Target, the epsilon subunit of Treponema DNA polymerase III: MTLPNKHIKDYRRLARLLDSGATFTAFDTETTGLNCQTCRIIEIGAVQFNKSGILRSFSTLINPHQSVPFECSQINHITDEMLAGKPEIQDILPDFLNFLGNSIIIGHNVNFDLRFLNAEMERLSMPPVENQVIDTLSLCRWAFPEQEKYNQPLIAQKLGIIIKNAHRAYDDAFVCGNIFLHCIRHTAALQKL

Starting minibinder, 63 residues: SKEEEKRAKEIMKEILKLLAEFIKSGYKSGKLAEKILELVDEFKELDDEYKEQVTDFVAKYVD

Predicted complex (target, then binder):
Amino acid sequence: MTLPNKHIKDYRRLARLLDSGATFTAFDTETTGLNCQTCRIIEIGAVQFNKSGILRSFSTLINPHQSVPFECSQINHITDEMLAGKPEIQDILPDFLNFLGNSIIIGHNVNFDLRFLNAEMERLSMPPVENQVIDTLSLCRWAFPEQEKYNQPLIAQKLGIIIKNAHRAYDDAFVCGNIFLHCIRHTAALQKL
Amino acid sequence: SKEEEKRAKEIMKEILKLLAEFIKSGYKSGKLAEKILELVDEFKELDDEYKEQVTDFVAKYVD
Repeated sequence: MTLPNKHIKDYRRLARLLDSGATFTAFDTETTGLNCQTCRIIEIGAVQFNKSGILRSFSTLINPHQSVPFECSQINHITDEMLAGKPEIQDILPDFLNFLGNSIIIGHNVNFDLRFLNAEMERLSMPPVENQVIDTLSLCRWAFPEQEKYNQPLIAQKLGIIIKNAHRAYDDAFVCGNIFLHCIRHTAALQKL
Repeated sequence: SKEEEKRAKEIMKEILKLLAEFIKSGYKSGKLAEKILELVDEFKELDDEYKEQVTDFVAKYVD
């Protein structure tokens, strides 16, 4: 599946973009597996913010009407019991699209989540989202070139960002947004020296 | 082929198992990281359609 999103890669301009009042949405998903064509989204978490702080949040579990494999539950801690009675993706997507609006999407290795989102959109005969995106994995490599590993938990740990419930979508989205801000502050501080 | 398809599904399941173990190790086991990446490489030889999806997912944890 080809993604239509334009990645912002001129990271030197991010501080100015933030100061201009642009709106960003950090988001993360949990799924029933790796293959976006046969697996489903079971959690969406997102934090929307601008230069003034957090504007709003989105957090929901989603009933996939399939079992969550044990191996996935071991990673994300989501069980079939937790998903029983939760809304389905067709009930959630219109609200999530409204939440996203025209904001710039932020995610850690974000194309994974976008492929899952667009697979769900396709199932509902909806066009893929076209928001601009910033990949915090790539941003971290640019901002902290000396790091050995750039997975979100290890970067968060090295930056002193508190992780409450790792591998739950809202908590990972919140951490992702904080990593983005740390990258901007770090590079801006180096410019002042 | 059906044999390649079956192997690809087996690889995806094994990747998830090893990722759970890797996370429990605190993202520190180089042996688990190496095994996971070898499975991703094998998967990429078997499935051209989803190789980027599997690679990007694993990178969330191992990279």

The site combined a nonpolar patch (target Leu34, Ile75 and Phe112) with charged neighbours, including target Asp28, Asp113, Arg115 and Arg141. Helix 1 of the binder lay against target Leu34 and the helix bearing Glu71 and Ile75. Helix 3 covered target Leu34 and Phe112, and the binder's C-terminus paired with the backbone of target Tyr150 and Asn151. All structures and binding effects described here were computed, not measured in a laboratory. Each round modified the best design so far, termed the incumbent, and substitutions refer to binder positions.

## Round 1: p.Asp56Asn

Asp56, in helix 3, lay against target Asn109 and formed a salt bridge with target Arg115. When p.Asp56Asn was put into the binder, predicted affinity roughly held, and the starting design remained the incumbent. The neutral amide lost the salt bridge but kept the packing and backbone hydrogen bond with Asn109, suggesting that the charge was dispensable.

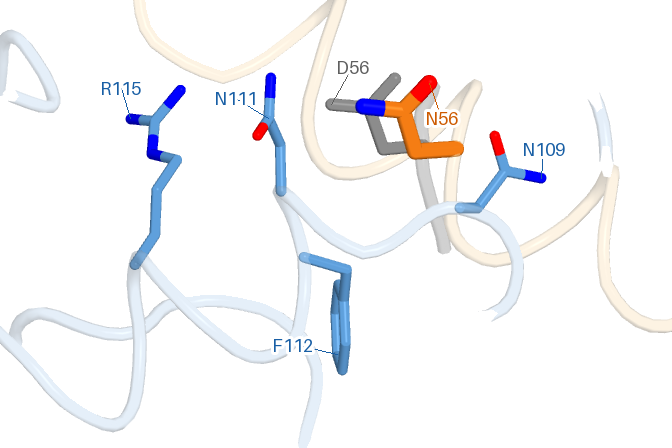
Substitution p.Asp56Asn, with the old side chain gray, the new one orange, and target Asn109, Phe112 and Arg115 blue. These views use one predicted model apiece and draw its polar contacts as dashes; the description keeps to bonds found in a majority of the models.

## Round 2: p.Ala59Lys

Ala59, in helix 3, only grazed target Asn109 and Leu137. With p.Ala59Lys applied, predicted binding was greatly reduced. The variant could not be placed reliably on the target, possibly because a long, charged side chain did not fit where a methyl group had.

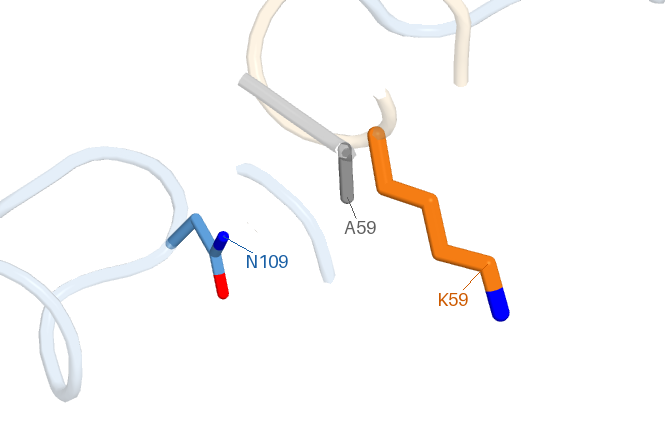
Substitution p.Ala59Lys beside target Asn109.

## Round 3: p.Gln53Asn

Gln53, in helix 3, rested on target Cys36, Phe112 and Arg115 and hydrogen-bonded to the arginine. Grafting p.Gln53Asn onto the incumbent improved its modelled grip, and the substitution was carried forward. Asn53 made only light contact with those residues and with target Leu34 and Phe116. The contacts did not explain the gain, although an amide shorter by one methylene may have been easier to accommodate.

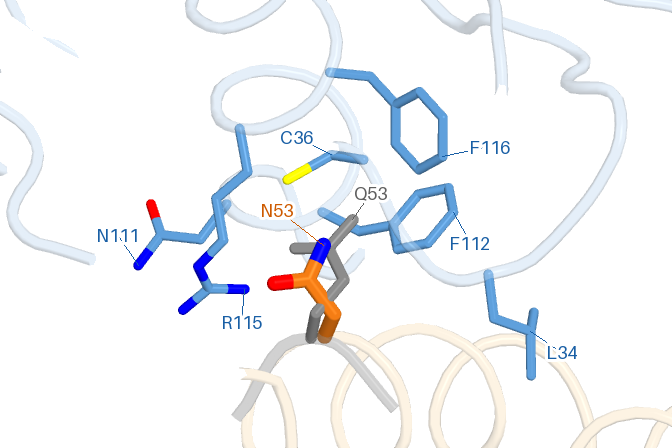
Substitution p.Gln53Asn among target Leu34, Cys36, Phe112, Arg115 and Phe116.

## Round 4: p.Leu16Val/p.Lys60Met

Leu16, in helix 1, contacted target Leu34 and Glu71. Lys60, in helix 3, formed salt bridges with target Asp28 and Asp113 and lay along Asn109 and Phe112. The computed verdict on p.Leu16Val/p.Lys60Met was sharply reduced binding. No dependable complex emerged. Valine has less reach than leucine and methionine cannot pair with carboxylates, so either change could have been responsible.

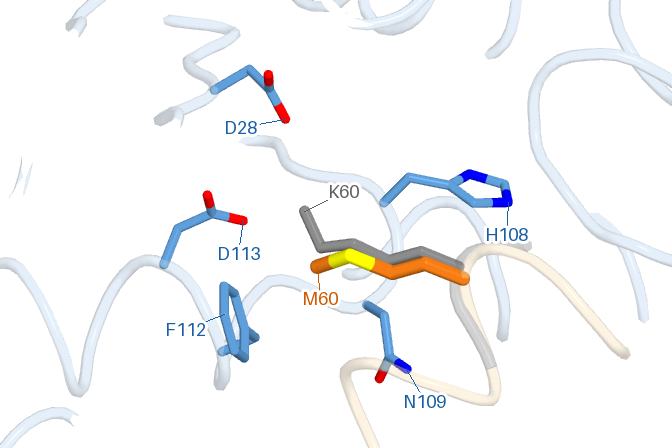
Substitution p.Lys60Met with target Asp28, Asn109, Phe112 and Asp113.

## Round 5: p.Tyr61Ser/p.Asp63Gln

Tyr61, in helix 3, touched target Ile75 and His167 and made a backbone hydrogen bond to Asn151. The binder's terminal Asp63 paired with target Arg141 and bonded, backbone to backbone, with Tyr150 and Asn151. When both substitutions were introduced, predicted affinity fell steeply. The bound arrangement was uncertain. Loss of the ring and loss of the charge were both plausible causes, and this round could not separate them.

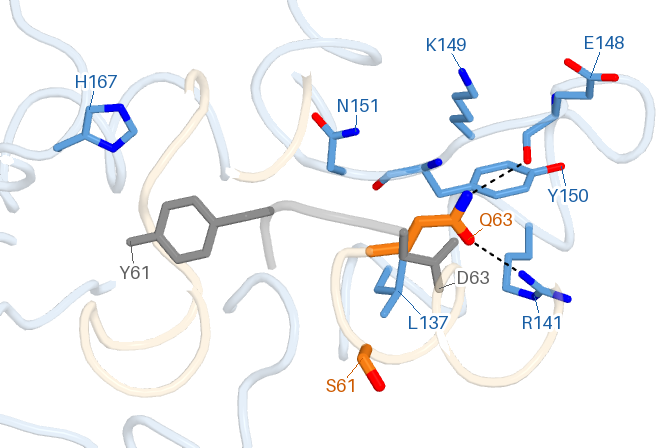
Substitutions p.Tyr61Ser/p.Asp63Gln with target Arg141, Tyr150, Asn151 and His167.

## Round 6: p.Ala59Leu

In the incumbent, Ala59 brushed target Asn109, Leu137 and Asn151. With p.Ala59Leu applied, predicted binding was reduced. Leucine touched the same residues just as lightly, while binder Asn53 gained a hydrogen bond to target Arg115. Together with the lysine result, this suggested that position 59 favored a small residue, with nonpolar bulk less costly than charged bulk.

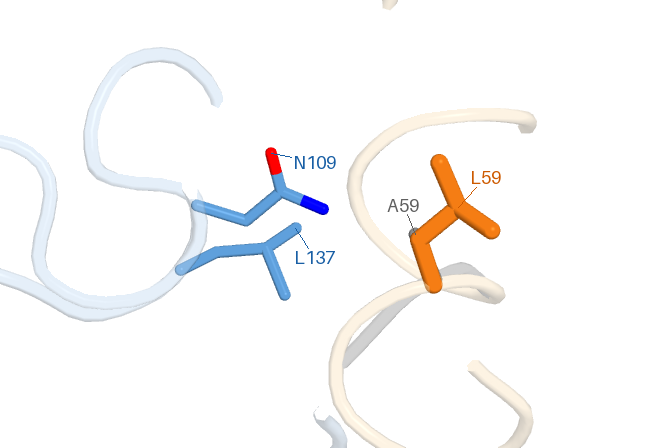
Substitution p.Ala59Leu beside target Asn109 and Leu137.

## Round 7: p.Met12Leu/p.Asn53Val

Met12, in helix 1, leaned on target Leu34, and binder Asn53 sat loosely among target Leu34, Cys36, Phe112, Arg115 and Phe116. Grafting p.Met12Leu/p.Asn53Val onto the incumbent greatly loosened its predicted grip. No reliable geometry was obtained. Valine's side chain cannot hydrogen-bond and its branching suits helices poorly, but the change at position 12 may also have contributed.

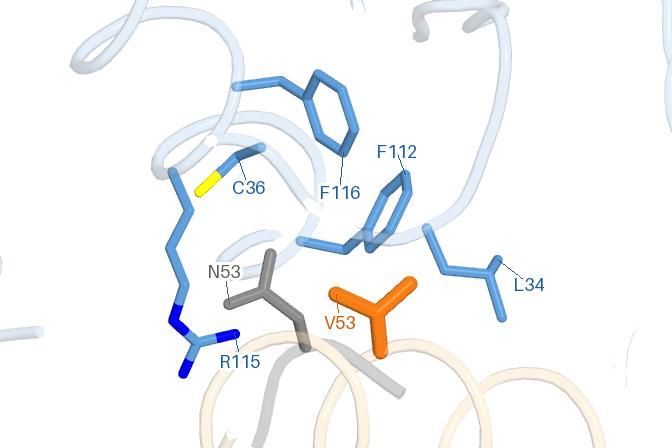
Substitution p.Asn53Val, laid onto the earlier design's pose, with target Leu34, Cys36, Phe112 and Arg115.

## Round 8: p.Tyr61Lys

Tyr61, whose ring lay against target Ile75 and His167, was here replaced alone. The verdict on p.Tyr61Lys was much weaker predicted binding. The variant had no well-defined position on the target. A flexible, charged chain was probably a poor replacement for the ring's nonpolar surface.

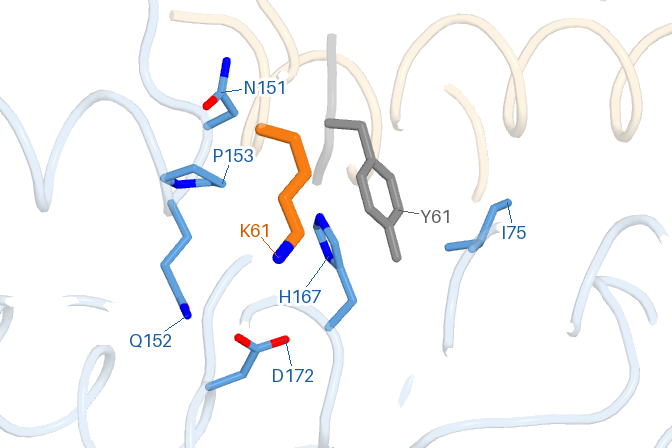
Substitution p.Tyr61Lys, superimposed on the earlier design's pose, with target Ile75, Asn151 and His167.

## Round 9: p.Phe57Tyr/p.Tyr61Ile

Phe57, in helix 3, covered target Leu34 and Phe112, while binder Tyr61 met target Ile75 and His167. When p.Phe57Tyr/p.Tyr61Ile was put into the binder, predicted affinity rose, and both substitutions were retained. Tyr57 kept the same partners. Ile61 kept target His167 and the backbone bond to Asn151 but gave up Ile75, and binder Lys60 lost its packing against target Phe112. Neither substitution could be credited alone, although a nonpolar residue without a ring apparently sufficed at position 61.

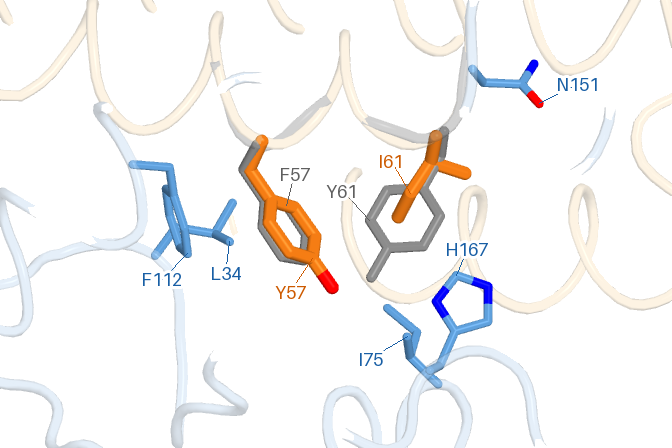
Substitutions p.Phe57Tyr/p.Tyr61Ile with target Leu34, Ile75, Phe112, Asn151 and His167.

## Round 10: p.Ala20Leu

Ala20, in helix 1, sat against target Gln74. With p.Ala20Leu applied, modelled binding was greatly reduced. Leu20 reached target Ile75 as well, and contact with target Glu71 passed from binder Lys13 to Lys17. Binder Tyr27 and Lys60 also gained packing against target Leu154 and Phe112, respectively. These additions did not explain the loss, though the exchange at Glu71 hinted that the extra bulk had shifted helix 1.

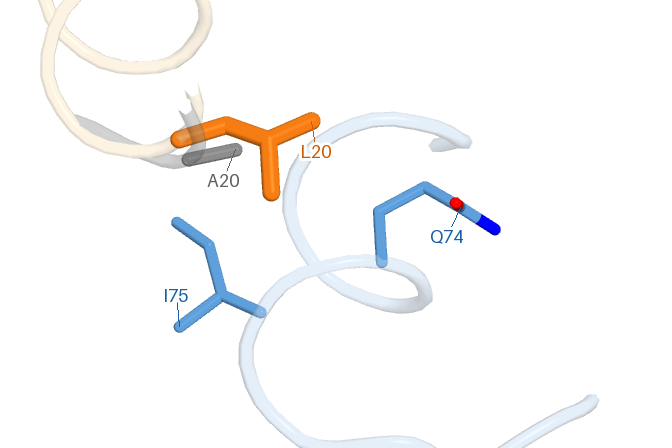
Substitution p.Ala20Leu beside target Gln74 and Ile75.

## Round 11: p.Ala20Lys

The same alanine, facing target Gln74, was changed to lysine. Grafting p.Ala20Lys onto the incumbent severely loosened its computed grip. No trustworthy complex was available to inspect. Since a nonpolar and a charged replacement both fared badly, limited space was the likeliest cause.

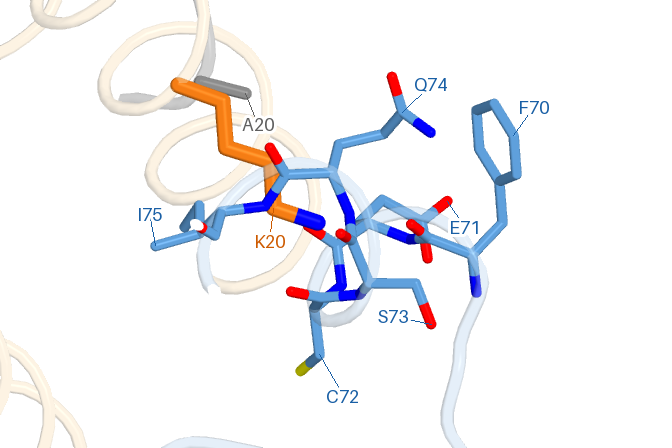
Substitution p.Ala20Lys, laid onto the earlier design's pose, with target Glu71, Gln74 and Ile75.

## Round 12: p.Asn53Asp

In this incumbent, Asn53 hydrogen-bonded to target Arg115 and the backbone of target Leu34. The predicted verdict on p.Asn53Asp was essentially unchanged binding, so Asn53 stayed. Asp53 formed a salt bridge with Arg115 and bonded to the backbone of target Cys36, while binder Tyr27, Glu52 and Lys60 picked up contacts. A short polar residue seemed sufficient, with no net benefit from charge.

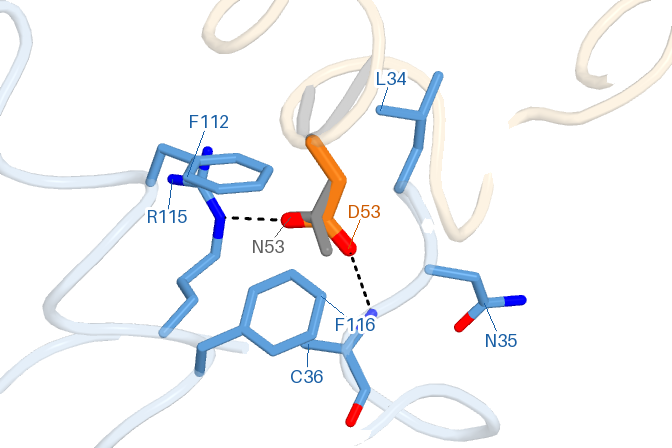
Substitution p.Asn53Asp with target Leu34, Cys36, Phe112 and Arg115.

## Round 13: p.Leu16Lys

Leu16 packed against target Leu34 and Glu71. When p.Leu16Lys was introduced, predicted affinity fell sharply. The variant could not be positioned with confidence. Although lysine could in principle pair with Glu71, nonpolar coverage of Leu34 probably mattered more, a reading also compatible with the earlier valine-containing variant.

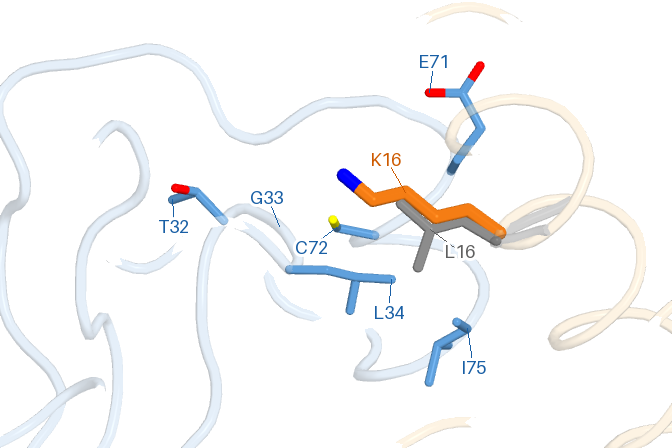
Substitution p.Leu16Lys, superimposed on the earlier design's pose, with target Leu34, Glu71 and Ile75.

## Round 14: p.Asp56Ser

Asp56 still rested on target Asn109 and paired with target Arg115. With p.Asp56Ser applied, predicted binding was greatly reduced. Serine kept only the backbone hydrogen bond to Asn109. Asparagine had shed the salt bridge without penalty, albeit in an earlier incumbent, so the lost packing was the more likely cause.

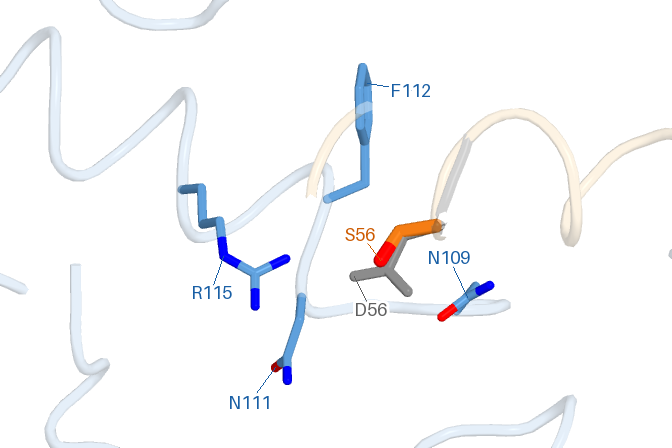
Substitution p.Asp56Ser with target Asn109, Phe112 and Arg115.

## Round 15: p.Met12Glu

Met12 lay against target Leu34. Grafting p.Met12Glu onto the incumbent improved its predicted grip, and the variant became the new incumbent. Glu12 kept that contact, presumably through its methylene groups, and binder Tyr50 moved its packing from target Gln37 to Leu34. Fuller coverage of Leu34 may have helped, but no new salt bridge appeared to explain a role for the charge.

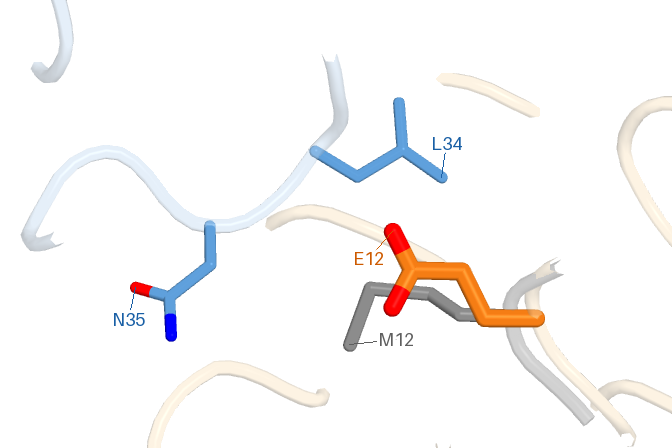
Substitution p.Met12Glu beside target Leu34 and Asn35.

## Round 16: p.Val54Glu

Val54, in helix 3, also contacted target Leu34. The computed verdict on p.Val54Glu was far weaker binding. Glu54 still touched Leu34, and binder Leu16 gained contact with target Cys72. However, binder Ala20 and Tyr50 lost their packing against target Gln74 and Leu34, respectively, and binder Asn53 lost its hydrogen bond to target Arg115. Position 54 may have been more enclosed than position 12, making a carboxylate costly to bury.

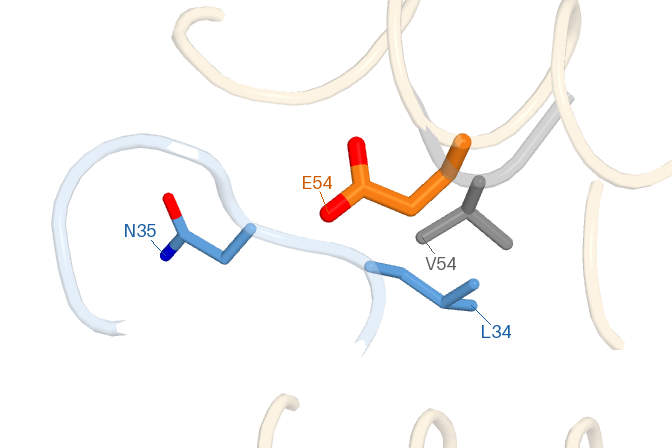
Substitution p.Val54Glu beside target Leu34 and Asn35.

## Round 17: p.Glu12Lys/p.Lys17Arg

In helix 1, Glu12 rested on target Leu34 and Lys17 skimmed target Glu71. When p.Glu12Lys/p.Lys17Arg was put into the binder, predicted affinity fell steeply. Lys12 only grazed target Leu34 and Asn35, Arg17 remained marginal at Glu71, and binder Tyr50 moved from target Leu34 back to Gln37. Thinner coverage of Leu34 was a plausible cause, although neither substitution was tested alone.

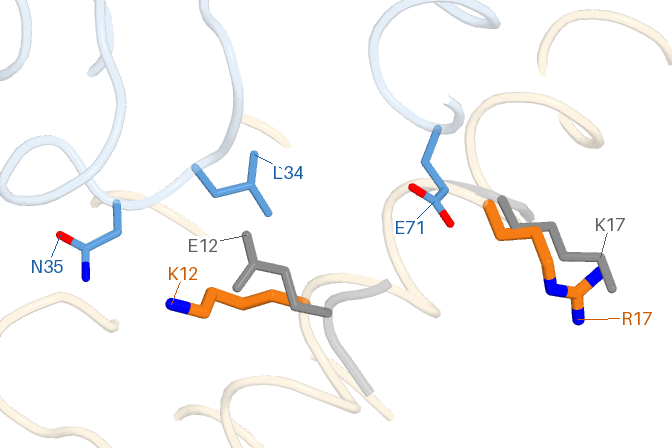
Substitutions p.Glu12Lys/p.Lys17Arg with target Leu34, Asn35 and Glu71.

## Final design and target preferences

The best design was the incumbent from round 15, carrying p.Met12Glu/p.Gln53Asn/p.Phe57Tyr/p.Tyr61Ile. Its predicted binding was far better than that of the starting design.

Final sequence: SKEEEKRAKEIEKEILKLLAEFIKSGYKSGKLAEKILELVDEFKELDDEYKENVTDYVAKIVD

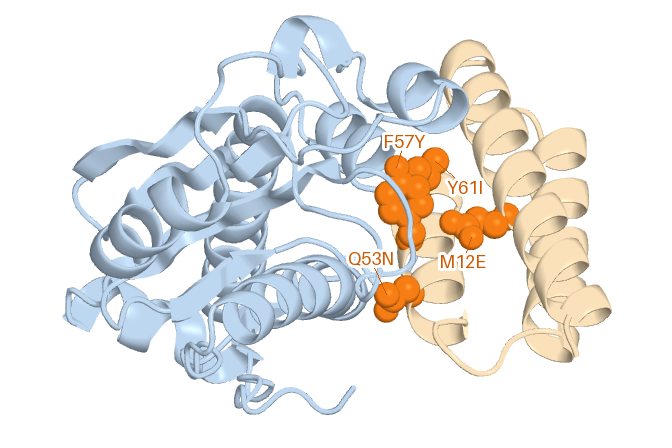
The whole final complex, with the target pale blue, the binder pale orange and side chains that differ from the start as orange spheres.

The predictions favored a binder that surrounded target Leu34, using leucine at position 16, valine at 54, aromatic rings at 50 and 57, and glutamate at 12. They also favored a short polar residue (asparagine or aspartate) at 53, near target Arg115, and aspartate or asparagine at 56, large enough to pack against target Asn109. Position 61 did best with a substantial nonpolar surface, from isoleucine or tyrosine, facing target His167.

Binder Lys60 paired with target Asp28 and Asp113, and binder Asp63 with target Arg141. Keeping these charges appeared prudent, although each was changed only alongside another residue. Binder Lys13, Ile23, Tyr27 and Glu52 completed the modelled interface but, like Tyr50, were never varied.

The predictions disfavored enlarging the alanines at 20 and 59, placing lysine at 16 or 61 or glutamate at 54, and shortening position 56 to serine. Overall, they favored side chains matched in size and polarity to their surroundings over those that simply added contacts.